# Mutations at the interface of a minibinder with a bacterial protein adenylyltransferase

The binder covered a largely helical surface of its target, a bacterial protein adenylyltransferase. This surface comprised a long helix bearing both hydrophobic and charged side chains, a glycine-containing turn followed by several arginines, and a neighbouring strand and helix. All structures and outcomes described here came from computation, and none was tested by experiment.

Target sequence: MADVYCYPDSSVLKNKLGIHDKECLLEAEIRLVTIRLYQLQEQPVHGNFDLNHLCRIHGHIFQDLYPWAGKIRTVNIAKTNMFCLVQHIQTYAQTIFPSYYTDCMRVKDNPERFIHVFTSHYADLNALHPFREGNGRTQREFARELCLKCGYILDLTHTDHEEMLTGSMMAFDRGDNTGLEAVFRKCIRPFT

Starting sequence of the 63-residue binder: MTPDGLKSLKNMSEEELVKWILAWVSGDLDDLDGEEADKKYEKIEKLAKKYVKENLEILREMS

Folding the sequences together gives this model.
């Protein structure tokens, strides 16, 4: 079955650069996303921490690469289980985004409770996965901006890909947030 | 310094920049199984090291 996001008979995503080689596209992504993420970490996208805010982050990060940057996917995607079905993305987003910001703000004065509440909402957002690609990078930047708004620094250089993968799998596959919570306890500190 | 008090790119060493890229630019590894994630991580690490080595001054001038 052809994927409308990929070049014909290929797993390579259609892109603004006309790159058909998977490894060349990865190299271009690293170079271009580095610049765009640096810009956001210097000057974040302003927004209300809703789906539109997430889409604007994605749009900024991927604008040089994909014509669909900042746009919700039109195909279903999966890891071990299905991510949110396309027809449910808007409804599910209306459920998860309003409480994410307000719940985190409500407990921001207690770091242990903040990390716990933040982790639960981070896992919920990961189940949404509203983009064809780039969900992780977009979600991490959204999380960094939310932490900063609540008075916290999120520094992901204090974890590694194996810990994040394990924690994400536990949350997504089993609803067990303890792995991600341990990661964020290492990465989140009060802004001072 | 960035607004959140982290070291800006212009003040990072090559090693620090590579770590930053691996932490923020490669975040989609979480969607892969462990073996696929490890293989992709190795590719990203090599590409990040190459990119930083070749472009350090340009990266620092952007900040």
């Amino acid at each position: 079955m052809a994927d409308v996001y990929c070049y014909p008979d290929s797993s390579v995503l259609k892109n603004k650069l006309g790159i058909h080689d998977k490894e060349c596209l990865l190299e271009a992504e690293i170079r271009l996303v580095t610049i765009r993420l640096y810009q956001l970490q210097e000057q974040p996208v302003h927004g209300n921490f809703d789906l539109n805010h997430l889409c604007r982050i994605h749009g900024h990060i991927f604008q040089d690469l994909y014509p669909w940057a900042g746009k919700i996917r039109t195909v279903n995607i999966a890891k071990t289980n299905m991510f949110c079905l396309v027809q449910h993305i808007q409804t599910y987003a209306q459920t998860i985004f309003p409480s994410y910001y307000t719940d985190c703000m409500r407990v921001k004065d207690n770091p242990e409770r903040f990390i716990h509440v933040f982790t639960s909402h981070y896992a919920d957002l990961n189940a949404l996965h509203p983009f064809r690609e780039g969900n992780g990078r977009t979600q991490r930047e959204f999380a960094r901006e939310l932490c900063l708004k609540c008075g916290y620094i999120l520094d992901l250089t204090h974890t590694d890909h194996e810990e994040m993968l394990t924690g994400s799998m536990m949350a997504f596959d089993r609803g067990d947030n303890t792995g991600l919570e341990a990661v964020f306890r290492k990465c989140i500190r009060p802004f001072t | 310094m960035t607004p959140d008090g982290l070291k800006s790119l212009k003040n990072m060493s090559e090693e620090e920049l590579v770590k930053w890229i691996l932490a923020w630019v490669s975040g989609d590894l979480d969607d892969l199984d462990g073996e696929e994630a490890d293989k992709k991580y190795e590719k990203i690490e090599k590409l990040a090291k190459k990119y930083v080595k070749e472009n350090l001054e340009i990266l620092r001038e952007m900040s």

In the starting complex, binder Trp20, Ile21 and Val25 lay against the target's long helix, while binder Trp24 rested on target Arg140, Arg144, Leu154 and Leu156. The binder's central loop reached the glycine-containing turn, and its second helix ran along the long helix. Each variant was made from, and compared with, the best design at that point, called the parent sequence. All mutations were in the binder.

## The long target helix and the binder's N-terminal loop

The first variant carried lysine in place of Leu6, tyrosine in place of Lys19 and leucine in place of Val25. Computed binding stayed about level, and the parent sequence was kept. Position 6 left target Ile153 and Asp155 for a salt bridge with target Glu42 and a hydrogen bond to the target's Gln41 backbone, while binder Pro3 and Asp4 lost their contacts. Binder Leu25 still met target Ile30 and Val33 but reached Leu37 instead of Thr34, and position 19 remained peripheral. The gains and losses may have cancelled.

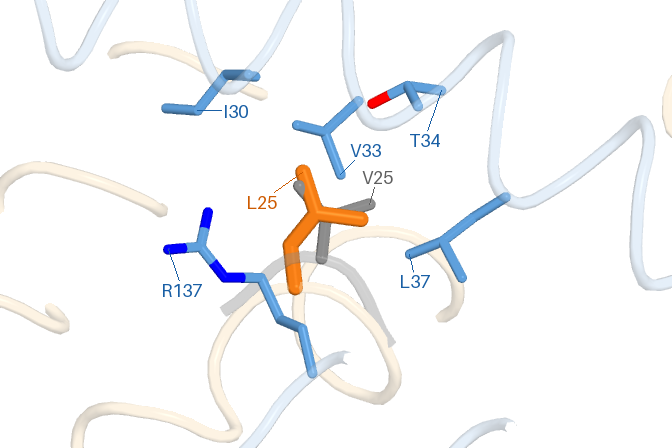
Leucine (orange) in place of binder Val25 (gray), with target Ile30, Val33, Thr34 and Leu37 in blue. Only one of the repeated predictions is pictured each time, with dashes for its possible hydrogen bonds; the text counts only contacts that most of the models share.

Methionine in place of Gly5 made no appreciable difference to predicted binding and was not retained. The glycine had only grazed target Phe191, whereas the methionine settled against it, as did binder Met1. Binder Asp4 lost contact with target Leu148. Methionine generally suits an aromatic partner, but this pairing apparently added little.

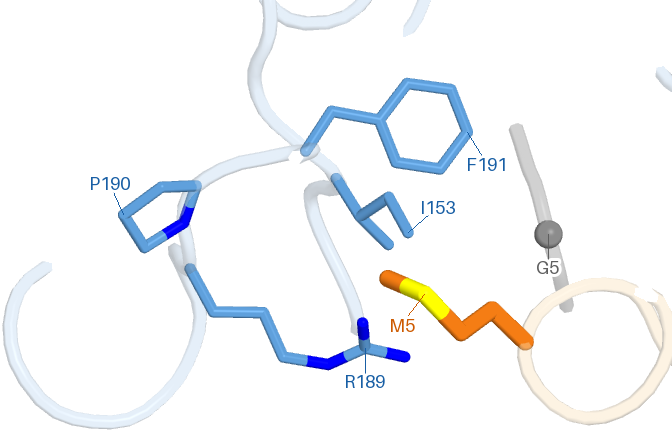
Methionine in place of binder Gly5, near target Ile153, Arg189, Pro190 and Phe191.

With tyrosine in place of Leu47, the design was predicted to bind about as tightly as the parent sequence, which stood. The ring kept the leucine's contacts with target Leu26, Glu27 and Ile30, and the tyrosine added a hydrogen bond to target Glu23. Competition from water may have limited the value of that bond.

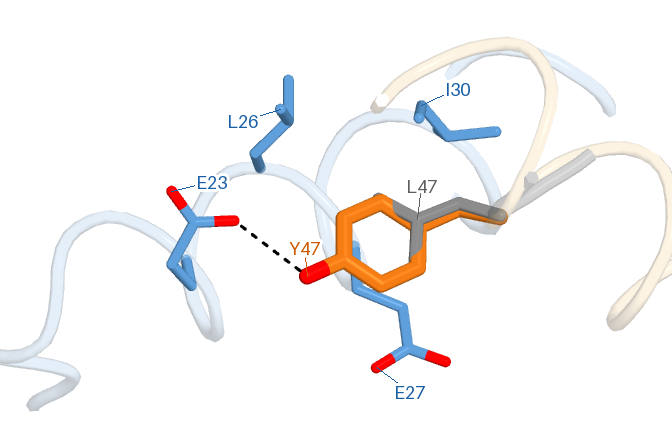
Tyrosine in place of binder Leu47, beside target Glu23, Leu26, Glu27 and Ile30.

The next variant combined serine in place of Val25, histidine in place of Lys40 and tryptophan in place of Met62. Computed binding went down, and the mutations were dropped. The serine formed a hydrogen bond to target Thr34 but gave up the valine's hydrophobic contacts with target Ile30 and Val33. The histidine reached target Leu26, and the tryptophan, like the methionine, lay on target Ile35. Binder Asp30 also lost its salt bridge to target Arg140. Uncovering nonpolar surface was a plausible cost, although no mutation was tested separately.

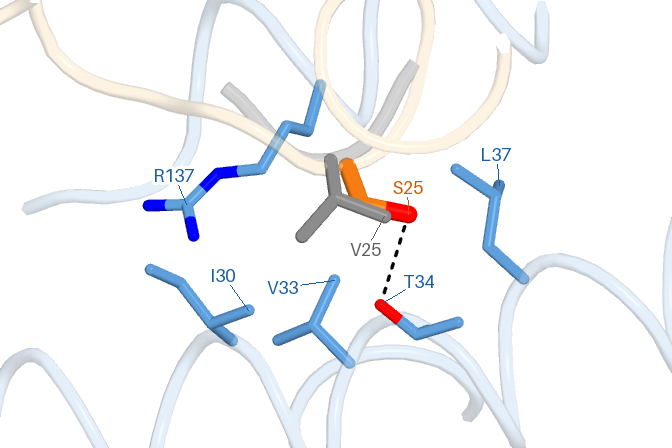
Serine in place of binder Val25, with target Ile30, Val33, Thr34 and Leu37.

A variant with arginine in place of Thr2, leucine in place of Ile21 and leucine in place of Ser26 was predicted to bind more weakly and was set aside. Where the threonine had made little contact, the arginine formed a hydrogen bond to target Gln41 but approached the like charge of target Arg144. Position 21 stayed on target Thr34, and binder Leu26 met target Ile30 as binder Val25 lost it. Binder Trp20 traded target Leu37 for Thr34. Repulsion or the altered packing could have contributed.

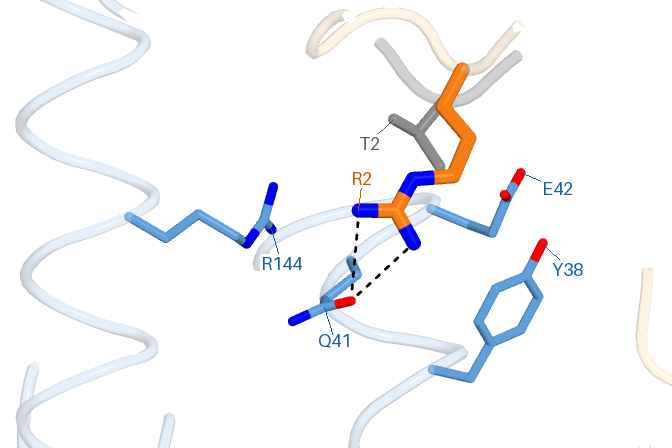
Arginine in place of binder Thr2, with target Tyr38, Gln41, Glu42 and Arg144.

Asparagine in place of Ser8 left computed binding essentially unchanged and was not carried forward. The asparagine formed hydrogen bonds to target Tyr38 and Glu42, which the serine had scarcely reached. Losses nearby, including the salt bridge from binder Asp4 to target Arg144, may have offset them.

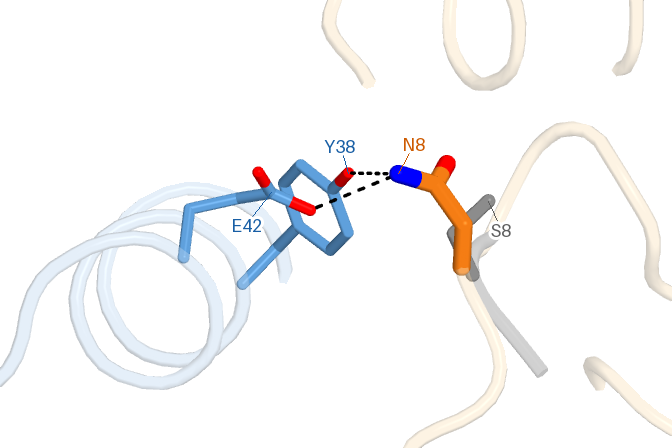
Asparagine in place of binder Ser8, beside target Tyr38 and Glu42.

Glutamate in place of Asp4, leucine in place of Tyr41 and alanine in place of Lys50 together lowered computed binding, so the parent sequence remained. Position 4 lost its salt bridge to target Arg144, position 41 its contact with target His161, and position 50 its salt bridge to target Glu27. Binder Pro3 and Leu6 also lost contacts. The decline may have reflected these scattered losses in combination.

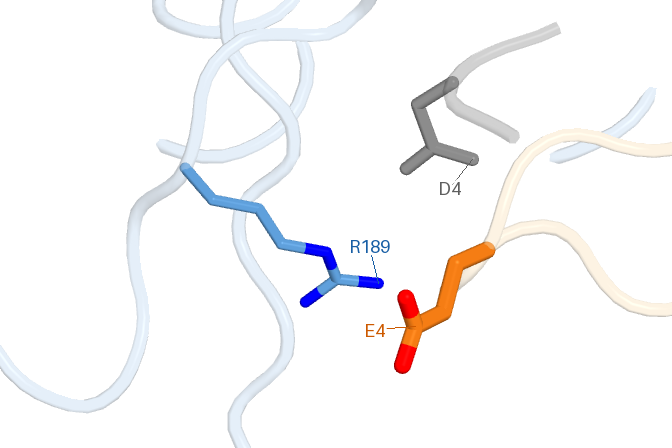
Glutamate in place of binder Asp4, with target Arg189 and the earlier binder superimposed on the new pose.

## The binder's central loop and the interface margins

Another variant carried methionine in place of Gly5, valine in place of Asp30 and phenylalanine in place of Tyr51. Computed binding went up, and this became the parent sequence. The valine gave up the aspartate's salt bridge to target Arg140, kept the backbone hydrogen bond to target Lys79, and contacted target Leu165 as well as Met164 and Ser168. The phenylalanine lost the tyrosine's hydrogen bond to the backbone of target Arg31 but added contact with target Ile35. The methionine again met target Phe191, while binder Pro3 and Asp4 lost their contacts.

Because the methionine alone had been neutral, better nonpolar packing at position 30 or 51 was a reasonable explanation, but the contributions could not be separated.

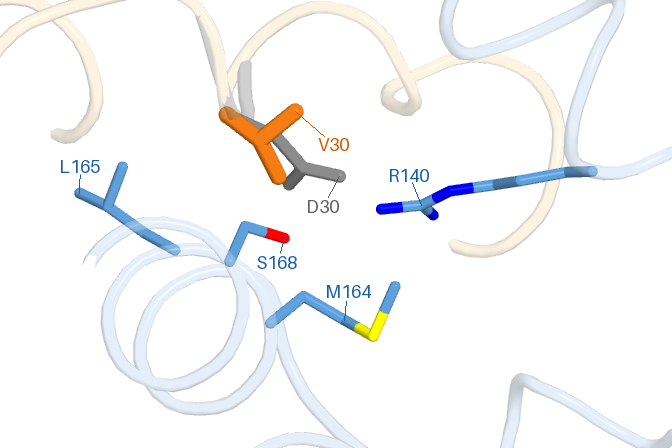
Valine in place of binder Asp30, with target Arg140, Met164, Leu165 and Ser168.

Predicted binding held steady with histidine in place of Ser8, and the serine was kept. Neither side chain made a persistent contact with the target in this background, consistent with the lack of effect.

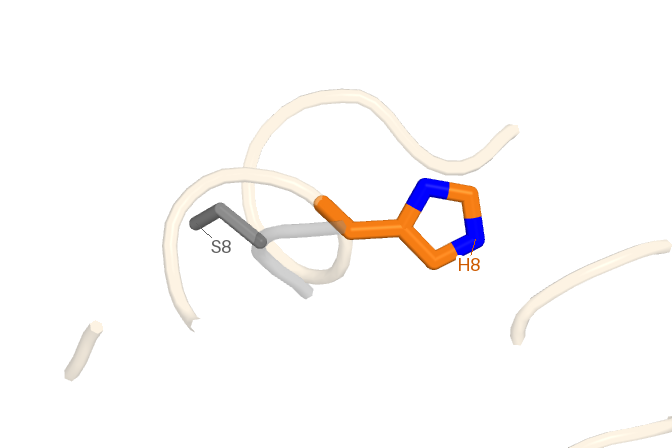
Histidine in place of binder Ser8, with no target residue near enough to be shown.

Asparagine in place of Asp28 weakened predicted binding and was not adopted. The aspartate had formed a salt bridge with target Arg137 and hydrogen bonds to the backbone of target Gly134, Gly136 and Arg137. The asparagine, similar in size but neutral, made none of these, and binder Asp31 lost its hold on target His129. Backbone amides in such turns often cradle an anion, so the negative charge probably anchored the loop despite the proximity of target Glu133.

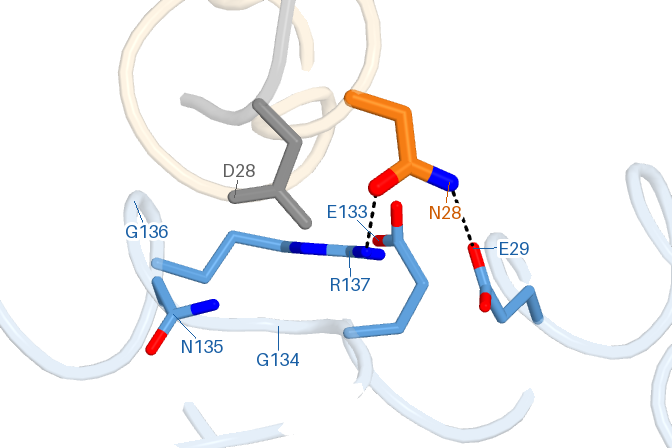
Asparagine in place of binder Asp28, with target Glu133, Gly134, Asn135, Gly136 and Arg137.

Tyrosine in place of Lys50 had little effect on computed binding, leaving the parent sequence as it was. The salt bridge to target Glu27 disappeared and the tyrosine found no stable partner, suggesting that this ion pair contributed little.

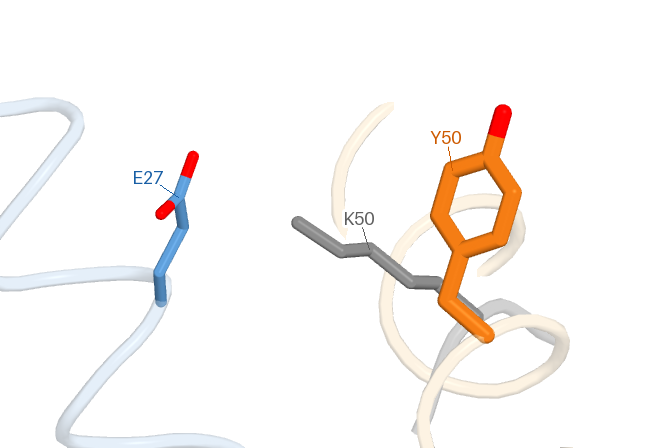
Tyrosine in place of binder Lys50, near target Glu27.

For glycine in place of Ala48, predicted binding was about the same, and the alanine stayed. Both residues only brushed target Ile30, so removing the methyl group presumably took little from the interface.

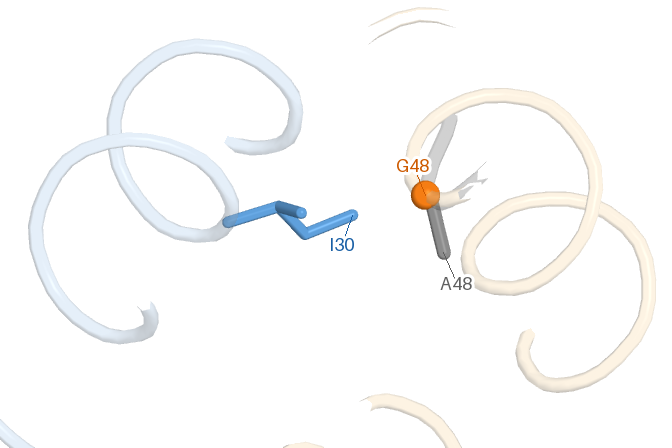
Glycine in place of binder Ala48, near target Ile30.

With proline in place of Gly27, glycine in place of Asp38 and isoleucine in place of Leu59, computed binding fell, and the variant was discarded. The proline touched target Leu26, but the adjacent binder Asp28 lost its hydrogen bonds to the backbone of target Gly134 and Arg137. Position 38 lost its hydrogen bond to target His161, and position 59 its faint contact with target Tyr38. Rigid proline may have distorted the loop, although its effect was not isolated.

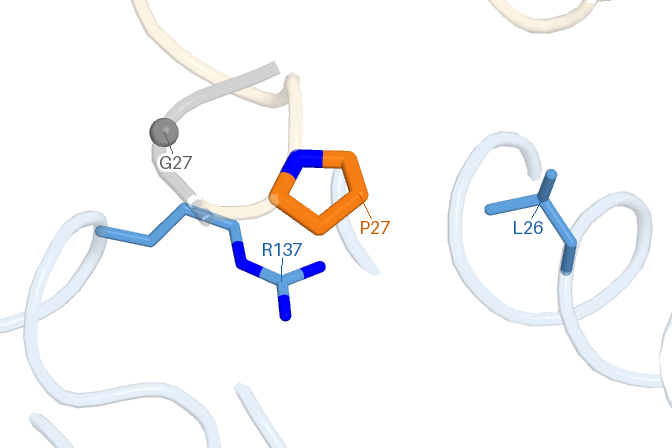
Proline in place of binder Gly27, with target Leu26 and Arg137 and the earlier binder superimposed on the new pose.

## The target helix from Leu26 to Tyr38

With phenylalanine in place of Leu9, the design was predicted to bind more tightly and became the parent sequence. The leucine had contacted only target Tyr38. The phenylalanine also reached target Thr34, and its backbone formed a hydrogen bond to target Tyr38, to which binder Ser63 gained a hydrogen bond as well. Elsewhere, binder Val25 regained target Val33 and Thr34, while binder Phe51 lost target Ile35. The larger aromatic side chain probably covered this face of the helix more fully.

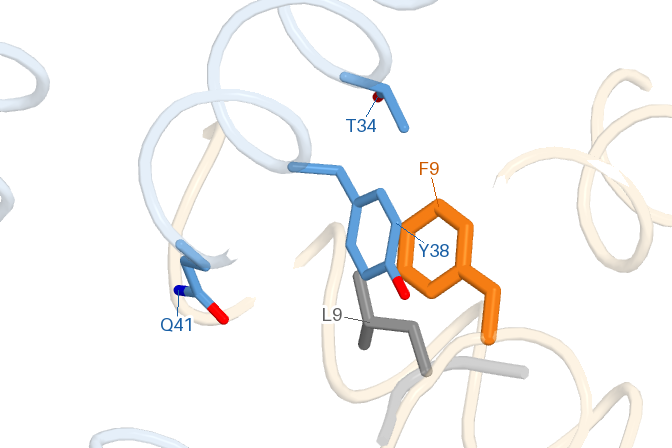
Phenylalanine in place of binder Leu9, with target Thr34, Tyr38 and Gln41.

A further variant combined isoleucine in place of Phe9, alanine in place of Ser26 and valine in place of Ile44. Computed binding dropped sharply, and the parent sequence was retained. The isoleucine still touched target Tyr38 but lost the backbone hydrogen bond to it and the contact with target Thr34. The alanine only skimmed target Arg137, and the valine preserved contacts with target Leu26 and Ile30. Binder Ser63 lost its hydrogen bond, and binder Val30 left target Met164. Removing the ring likely contributed, but the contacts did not fully explain so large a decline.

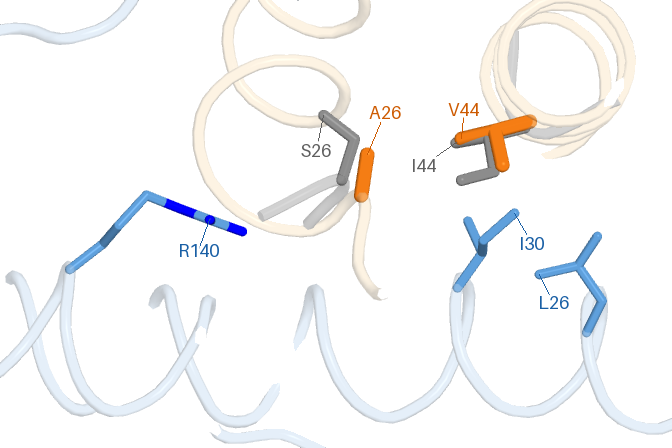
Valine in place of binder Ile44 and alanine in place of binder Ser26, with target Leu26, Ile30 and Arg140.

## The interface as a whole

The best design carried methionine in place of Gly5, phenylalanine in place of Leu9, valine in place of Asp30 and phenylalanine in place of Tyr51. It was predicted to bind more tightly than the starting design, and its interface was modelled with confidence.

Final sequence: MTPDMLKSFKNMSEEELVKWILAWVSGDLVDLDGEEADKKYEKIEKLAKKFVKENLEILREMS

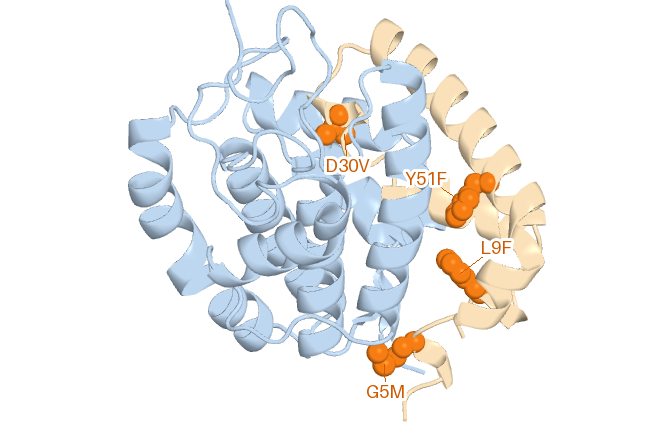
The final complex, with the target in pale blue, the binder in pale orange and the side chains that differ from the start as orange spheres.

The predictions favored, most clearly, an aspartate at binder position 28 facing the turn from target Gly134 to Arg137, and a phenylalanine at binder position 9 against target Thr34 and Tyr38. As part of a combination, they also favored nonpolar side chains at binder positions 30 and 51. Binder Trp20, Trp24, Val25 and Ile44 supplied much of the remaining packing, although the tryptophans were never varied.

The change most clearly to avoid was neutralizing binder Asp28. Combinations that put proline beside it, made position 25 polar, removed the ring at position 9 or brought arginine near target Arg144 were also disfavored. Extra hydrogen bonds and salt bridges at the margins did little for computed binding, which appeared to depend more on a well-placed anion and broad hydrophobic coverage of the long helix.